# Side chains at a nanobody's interface with ribonuclease HII

The target, bacterial ribonuclease HII: MVKKYIIVGVDEAGRGPLAGPVVAAAVIIKEDLLPAYINDSKRLSRDRREKLYLIIKDKASEYGVGIVSPKEIDMINIHNANLLAMKKACESIKGDKKHIFYIDGIFPPKIEGIVKCIKHGDALIPVVSAASIIAKVTRDKIMEDIDKDYPMYNFKNNKGYPTKEHISCLEKYGPCEHHRKTFKPILQL

The starting nanobody: QVQLQESGGGLVQPGSSLRLSCAASGFTFSDHVMHWVRQAPGKGPEWVSIINRNSKYINYATSVKGRFSISRDNPSKTLYLQMNSLRPEDSAVYYCARFIRRGLVPVSELMSKDYRGQGTQVTVSS

Modelled complex:
Amino acid sequence: MVKKYIIVGVDEAGRGPLAGPVVAAAVIIKEDLLPAYINDSKRLSRDRREKLYLIIKDKASEYGVGIVSPKEIDMINIHNANLLAMKKACESIKGDKKHIFYIDGIFPPKIEGIVKCIKHGDALIPVVSAASIIAKVTRDKIMEDIDKDYPMYNFKNNKGYPTKEHISCLEKYGPCEHHRKTFKPILQL
Amino acid sequence: QVQLQESGGGLVQPGSSLRLSCAASGFTFSDHVMHWVRQAPGKGPEWVSIINRNSKYINYATSVKGRFSISRDNPSKTLYLQMNSLRPEDSAVYYCARFIRRGLVPVSELMSKDYRGQGTQVTVSS
Repeated sequence: MVKKYIIVGVDEAGRGPLAGPVVAAAVIIKEDLLPAYINDSKRLSRDRREKLYLIIKDKASEYGVGIVSPKEIDMINIHNANLLAMKKACESIKGDKKHIFYIDGIFPPKIEGIVKCIKHGDALIPVVSAASIIAKVTRDKIMEDIDKDYPMYNFKNNKGYPTKEHISCLEKYGPCEHHRKTFKPILQL
Repeated sequence: QVQLQESGGGLVQPGSSLRLSCAASGFTFSDHVMHWVRQAPGKGPEWVSIINRNSKYINYATSVKGRFSISRDNPSKTLYLQMNSLRPEDSAVYYCARFIRRGLVPVSELMSKDYRGQGTQVTVSS
């Protein structure tokens, strides 16, 4: 019997926004349980993405999420915060099994196991596409919850990204506790 | 039926203090971001202050910052505005309102009767 490695897909969401956390996901799911259109995950409608999110959560053998707050992003910068989010997600995967982590991008988190960074992995590798969906939808739900307390920024719709409306809101209302105070538009207020 | 009732206005001298109250009913007060808006005669409405559901976010217009203090008591469904060091330019009708639209609120919408009470008059005069 040849020893079999368990493939884990890893991706993040939320490097670019001015507010909210960066979120990473680590997912173990059999590829044949994923619909063929997952390779086009960046082109998915909101409704299809939400449906895939539910399918992945239901069918995954295991998944993990790593969340790094705006305050911690400000302390360690976005690059290191992203790596930390991925590390947290990967380390939440339980067991002593032999894992191969397929990381979207070019910079590996410092974790135990075999790590393979795959440029554009979310478009090329179905399990990485699955991780991107979990990370994206999880982050969007967090931003929707934040919006309940801070509706003046419209996080429900902009998800913290620097839209023209979001910048105008910052000029009028100033930043809140969920804003990344070290990001250039916020520093220049 | 949503109701907001402002009170506590009056005629005062410059430098005086006033405390406005806003009694809320007909909605879950603790679920709403609240604000104060004022309108002087012949002028458009001016946003004054905002407070979120748990009072962790509070902000003021620059014209009142350092002099006014917003607060809320969710159990009694009451919003407050403590106004110190009052100036003649603070003379206006003051309204409390629910902040129920996301993002930027157009100036014309600040005064929608669906969102605010009937107001309380504050007059600061020598």

The site is a stretch of helices and loops between target D147 and E177. Target Y150, P151, M152 and Y173 offer nonpolar surface, with charged residues such as D147, D149 and K156 nearby. The nanobody meets this patch with all three of its binding loops, CDR1, CDR2 and CDR3. Numbering is sequential along each chain, with no antibody scheme, so any residue numbered above 126 belongs to the target.

The structures and binding effects described here may be plausible, but all are computed and none is measured. Each variant is made from, and compared with, the best design so far, called the template.

## The contacts around target D147 and D149

The mutation N52->D, in CDR2, is expected to reduce affinity. In the template, N52 forms a hydrogen bond with the backbone of target D149, while the variant cannot be placed reliably on the target. Aspartate has nearly the shape of asparagine, but it lacks the amide's hydrogen bond donor and brings negative charge close to an acidic residue. Either change could be responsible.

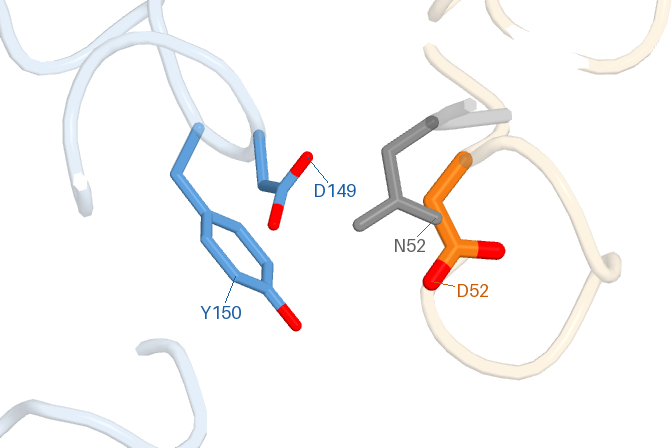
N52->D beside target D149 and Y150, with the old side chain in gray, the new one in orange and target residues in blue. Each close-up shows one of several predicted models, with close polar atoms joined by dashes; the description keeps to bonds found in a majority of the models.

In CDR3, R102->W is predicted to lower affinity. The arginine lies against target D147, N154 and K156, forming a salt bridge with D147 but also approaching the like charge of K156. Tryptophan removes both charge interactions and yields no dependable binding geometry. Its broad, rigid ring may fit poorly among these polar side chains.

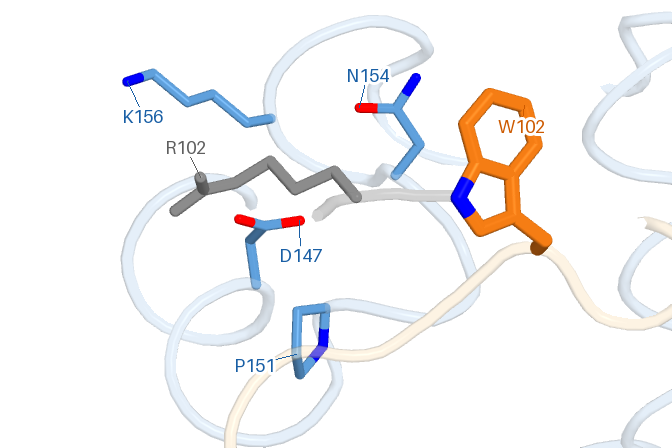
R102->W, overlaid on the template's pose, with target D147, P151, N154 and K156.

Reduced affinity is also expected for R102->Y. The salt bridge to target D147 is again given up, and the new contacts are uncertain. Tyrosine's hydroxyl could in principle bond to an aspartate, but at the far end of a ring it may be badly positioned to do so.

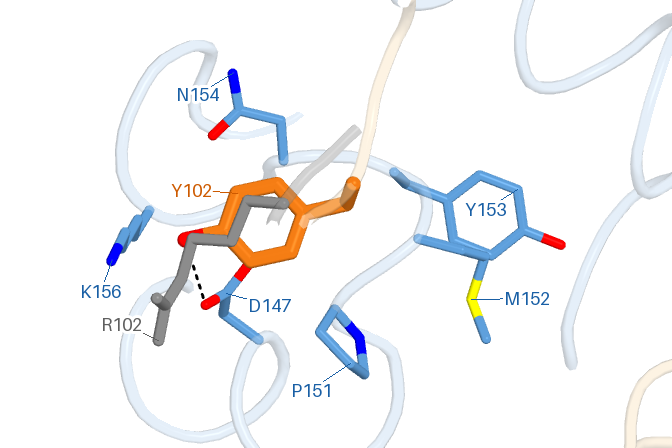
R102->Y near target D147, P151, N154 and K156.

The variant R102->S is expected to enhance affinity. Serine forms a hydrogen bond with target D147 and rests against P151, N154 and K156. Nearby, binder L104 gains a backbone hydrogen bond to target E165. A likely reading is that a small, neutral side chain keeps a polar link to D147 while avoiding both the repulsion from K156 and the bulk of a ring. A salt bridge has to be judged together with its neighbors. S102 enters the template.

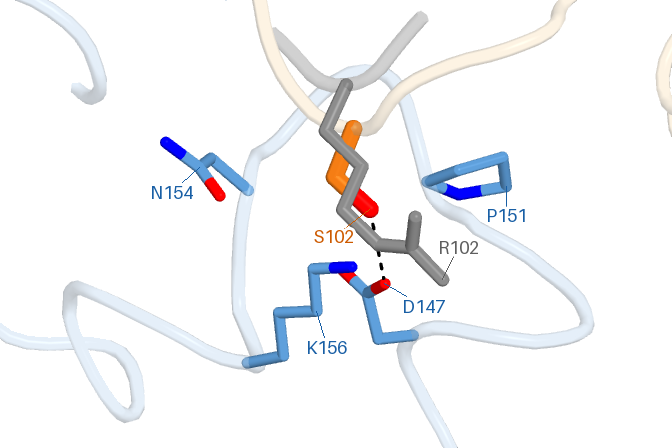
R102->S among target D147, P151, N154 and K156.

Back in CDR2, R53->H is predicted to reduce affinity sharply. R53 lies along target K148 and D149 and forms a salt bridge with D149. Histidine is shorter and mostly uncharged at neutral pH, so it probably cannot maintain that pairing, although the modelled complex is too uncertain to show this.

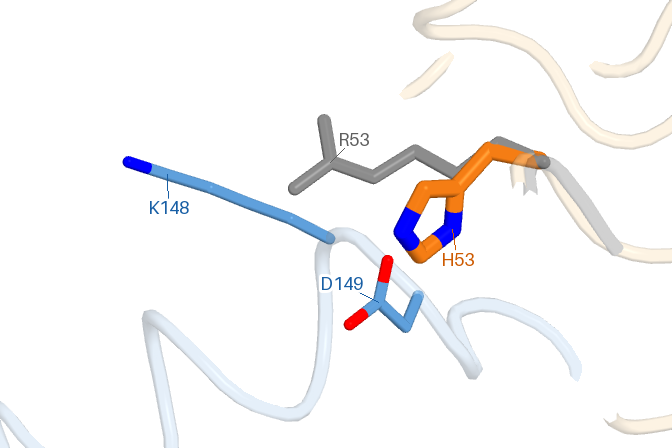
R53->H, superposed on the template's pose, beside target K148 and D149.

A large loss of affinity is expected from N52->S. No trustworthy arrangement emerges to show whether anything replaces the asparagine's hydrogen bond to the backbone of target D149. Serine can donate a hydrogen bond, but its shorter side chain may not reach a partner held in place by the target's fold.

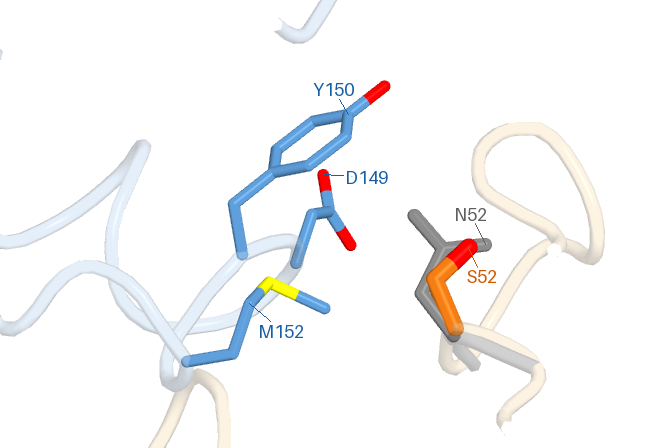
N52->S, laid onto the template's pose, with target D149, Y150 and M152.

Lengthening the same side chain with N52->E is expected to reduce affinity greatly, and leaves the nanobody's placement unresolved. Like aspartate, glutamate has no donor to offer the backbone of target D149, and it adds negative charge. Taken together, the mutations at position 52 suggest a need for a neutral donor with the reach of asparagine.

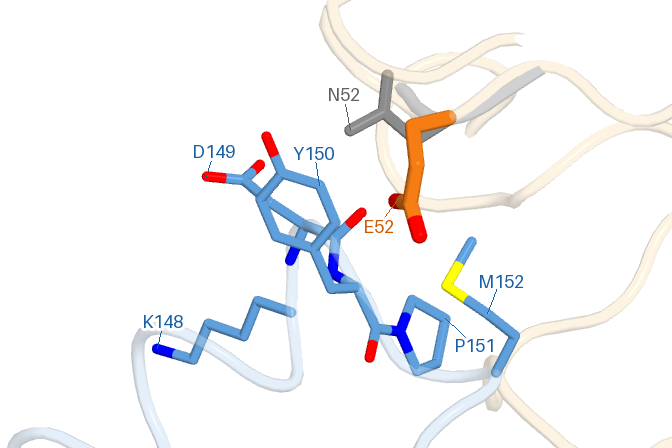
N52->E, overlaid on the template's pose, alongside target residues K148 through M152.

## CDR3 between target P151 and Y173

For G103->W, the prediction is much weaker affinity. G103 makes a backbone-to-backbone hydrogen bond with target P151, which requires the two main chains to come close. The variant has no well-defined position on the target, plausibly because the largest side chain now occupies a place that had none.

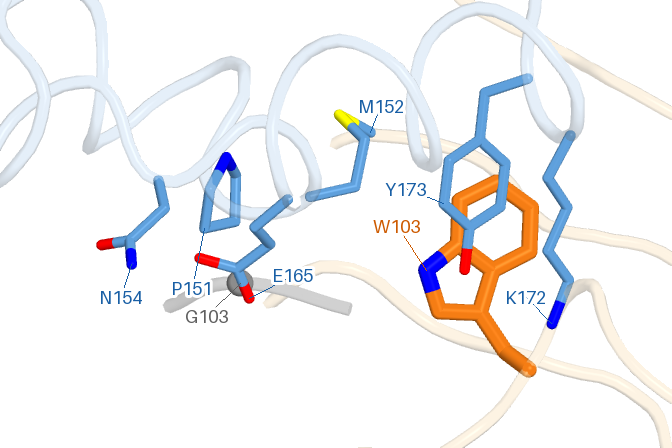
G103->W, superposed on the template's pose, with target P151, M152, N154, E165, K172 and Y173.

The smaller, polar mutation G103->N is likewise expected to reduce affinity severely. Whether the bond to target P151 survives cannot be read from the uncertain model. Asparagine tolerates many of the unusual backbone angles open to glycine, so the result hints that even a modest side chain is hard to accommodate here.

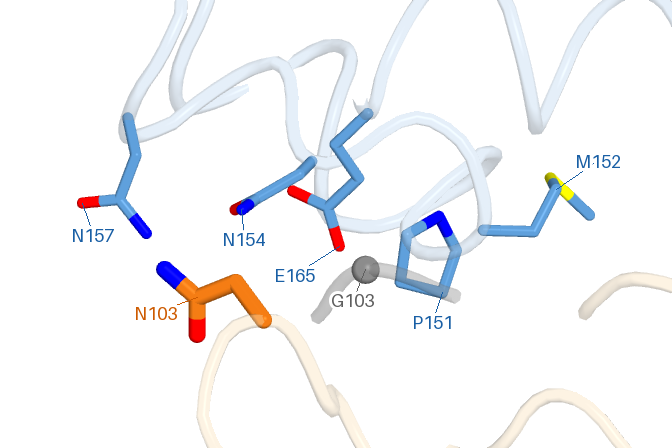
G103->N, laid onto the template's pose, near target P151, M152, N154, N157 and E165.

Removing the neighboring side chain, L104->G, lowers predicted affinity. Leucine sits against target C169 and Y173 while its backbone bonds to E165, whereas glycine only grazes E165. The nanobody also shifts: N52 loses its hydrogen bond to target D149, R53 its packing against D149, and Y57 its packing against target Y173. The leucine therefore seems to act as a hydrophobic anchor that helps keep even CDR2 in register.

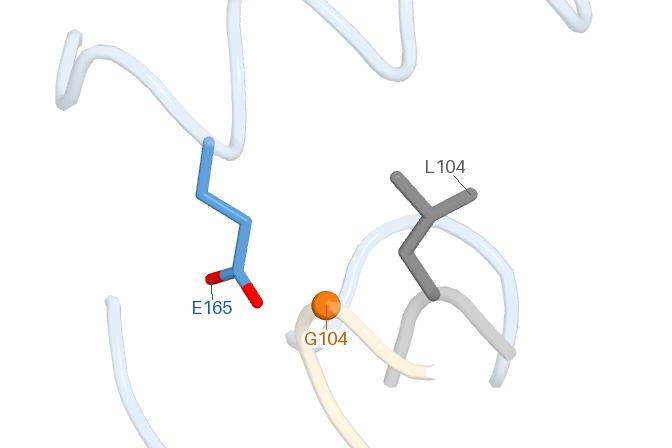
L104->G beside target E165, with the template laid onto the variant's pose.

## Across the face from target K148 to Y173

The charge reversal R53->E is expected to reduce affinity strongly. It replaces the positive partner of target D149 with another carboxylate. No reliable complex is obtained, but turning a salt bridge into a repulsion is the natural explanation.

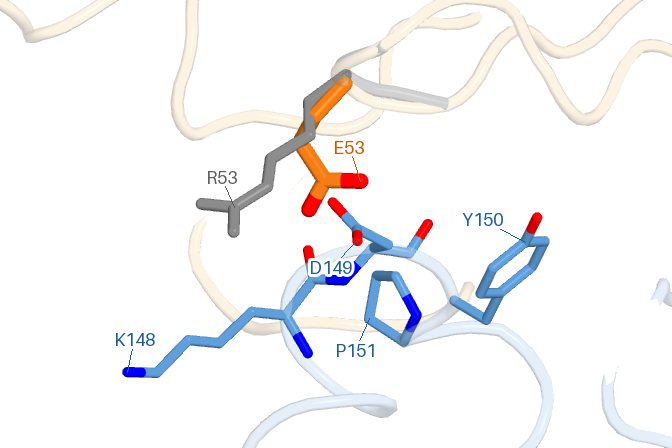
R53->E, overlaid on the template's pose, with target K148, D149, Y150 and P151.

In CDR1, V33->I brings a large drop in expected affinity. Valine rests on target P151, and the contacts of isoleucine cannot be assigned with confidence. The two differ by just one methylene group, so the space beside the proline may already be full. A chemically conservative mutation can still be a substantial change in shape.

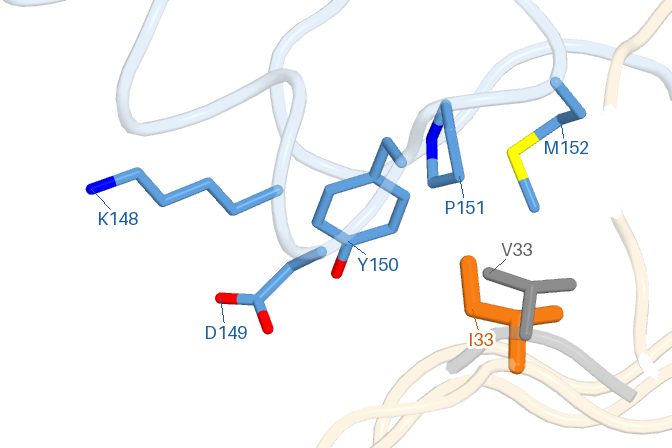
V33->I facing target residues K148 through M152.

The CDR2 mutation N59->M is predicted to reduce affinity. N59 forms a hydrogen bond with the backbone of target Y173, and methionine has no amide with which to do the same. With the variant's binding mode in doubt, the loss of that bond is a reasonable but unconfirmed cause.

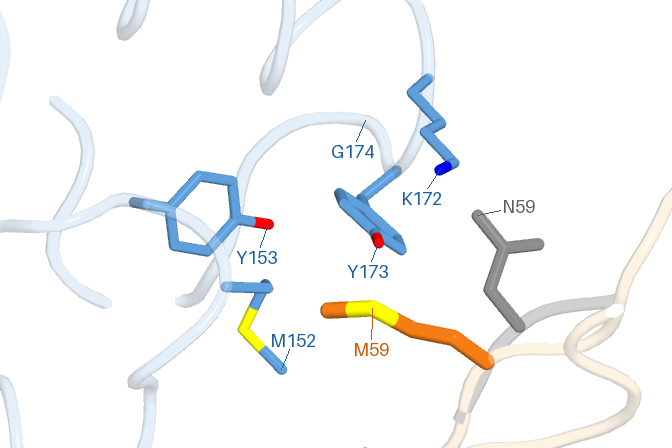
N59->M near target M152, Y153, K172, Y173 and G174.

Affinity is expected to fall steeply with V105->L, in CDR3. Valine makes only glancing contact with target K172, and the leucine variant finds no convincing placement. The contacts do not explain so large an effect. One possibility is that the β-branched valine helps to shape the loop.

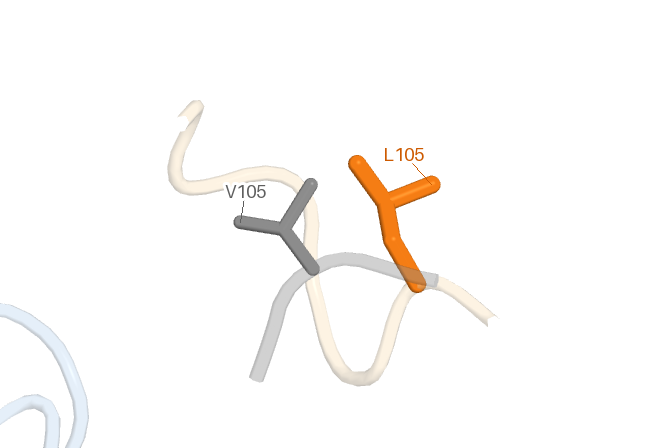
V105->L, with no target residue close enough to be drawn.

The variant R53->K is expected to reduce affinity markedly. Lysine keeps the positive charge, yet the arginine's packing on target K148 and salt bridge to D149 give way to an ill-defined complex. Since histidine and glutamate also fare badly, this position probably depends on the length and the flat, hydrogen-bonding guanidinium group of arginine as well as on its charge.

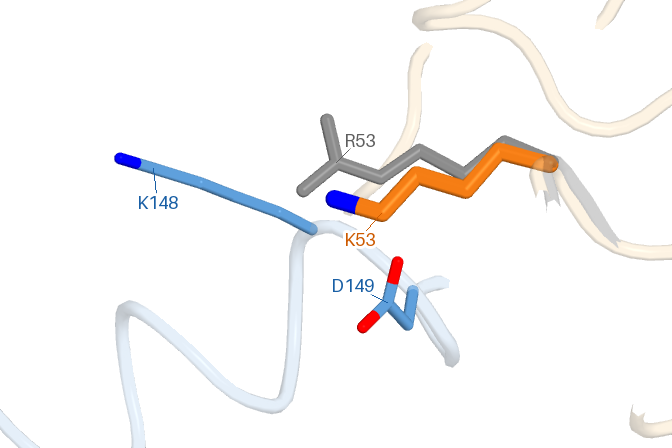
R53->K, superposed on the template's pose, beside target K148 and D149.

## The surface around target P151 and M152

At the base of CDR3, F99->M is expected to enhance affinity greatly. Phenylalanine and methionine both lie against target P151 and M152, so the contact partners alone do not account for the gain. Methionine is still hydrophobic, but it is slimmer and more flexible, and may follow this surface more closely than a rigid ring can. M99 joins S102 in the template.

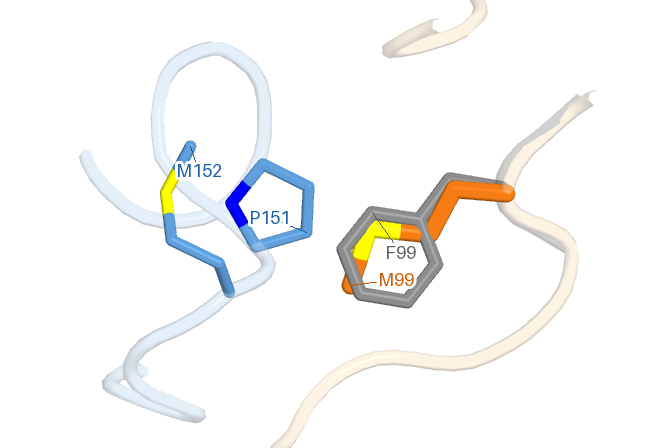
F99->M against target P151 and M152.

Enhanced affinity is predicted for Y57->F, in CDR2. Tyrosine contacts target Y150, M152 and Y173 and forms a hydrogen bond with the Y173 backbone. Phenylalanine gives up that bond, keeps the packing and also touches target C176, while binder V33 gains contact with target M152. A hydroxyl must shed water to enter an interface, and this one may not repay the cost, or may keep the ring from settling fully. F57 is carried forward.

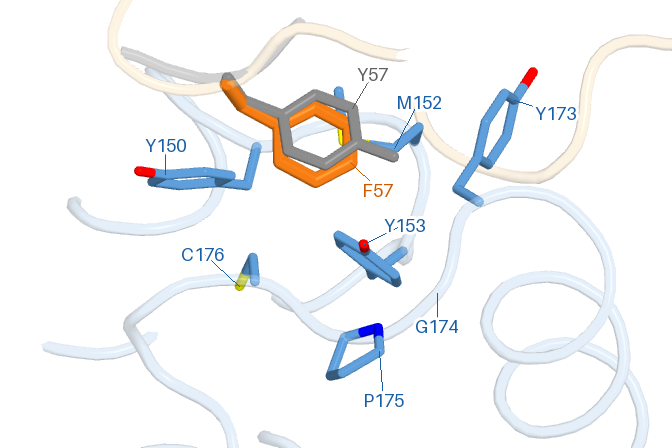
Y57->F among target Y150, M152, Y153, Y173 and C176.

On this template, G103->L is expected to reduce affinity drastically. Glycine's main-chain hydrogen bond to target P151 is present before the mutation, but no credible binding geometry is found after it. Aromatic, polar and aliphatic replacements all do poorly, which points to a need for glycine's small size or backbone freedom.

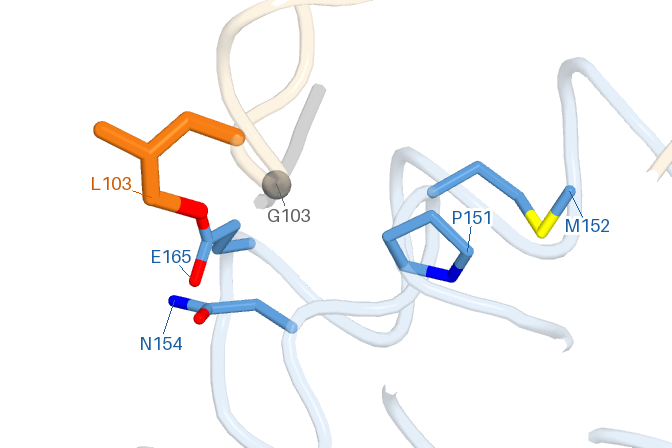
G103->L near target P151, M152, N154 and E165.

## The interface as a whole

The best design of the series carries Y57->F/F99->M/R102->S and is expected to have much higher affinity than the starting nanobody. Its interface is modelled with confidence.

Its sequence: QVQLQESGGGLVQPGSSLRLSCAASGFTFSDHVMHWVRQAPGKGPEWVSIINRNSKFINYATSVKGRFSISRDNPSKTLYLQMNSLRPEDSAVYYCARMIRSGLVPVSELMSKDYRGQGTQVTVSS

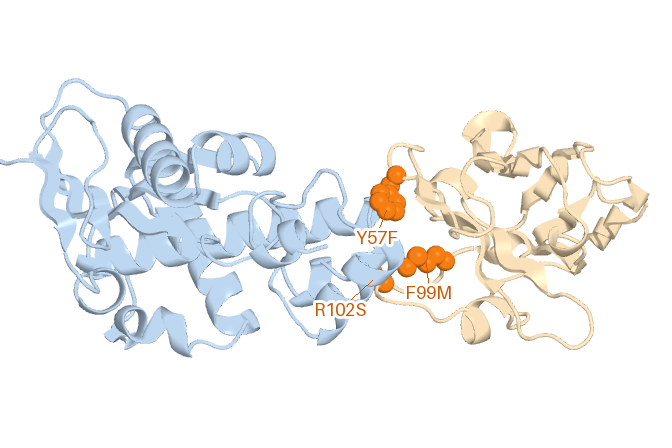
The whole final complex, with the target in pale blue, the nanobody in pale orange and the side chains of F57, M99 and S102 as orange spheres.

The predictions favor a binder that covers target P151, M152 and Y173 with closely fitted hydrophobic side chains. V33 and M99 meet P151 and M152, I50 and F57 span M152 and Y173, and L104 lies on C169 and Y173. Framework W47 adds contact with target K172 and Y173, although neither it nor I50 is varied here. Shape appears to matter more than bulk: valine is preferred to isoleucine at 33, methionine to phenylalanine at 99, and phenylalanine to tyrosine at 57.

Around that core, the favored polar residues are specific. Asparagines at 52 and 59 bond to the target backbone at D149 and Y173, arginine at 53 pairs with target D149, and a small, neutral serine at 102 bonds to target D147. Glycine at 103 lets the binder's main chain meet that of target P151.

The predictions argue against acidic residues at 52 or 53, large rings at 102, a side chain at 103 and the removal of the side chain at 104. They also caution against seemingly mild changes, since serine at 52, lysine at 53 and leucine at 105 are each expected to cost a great deal of affinity.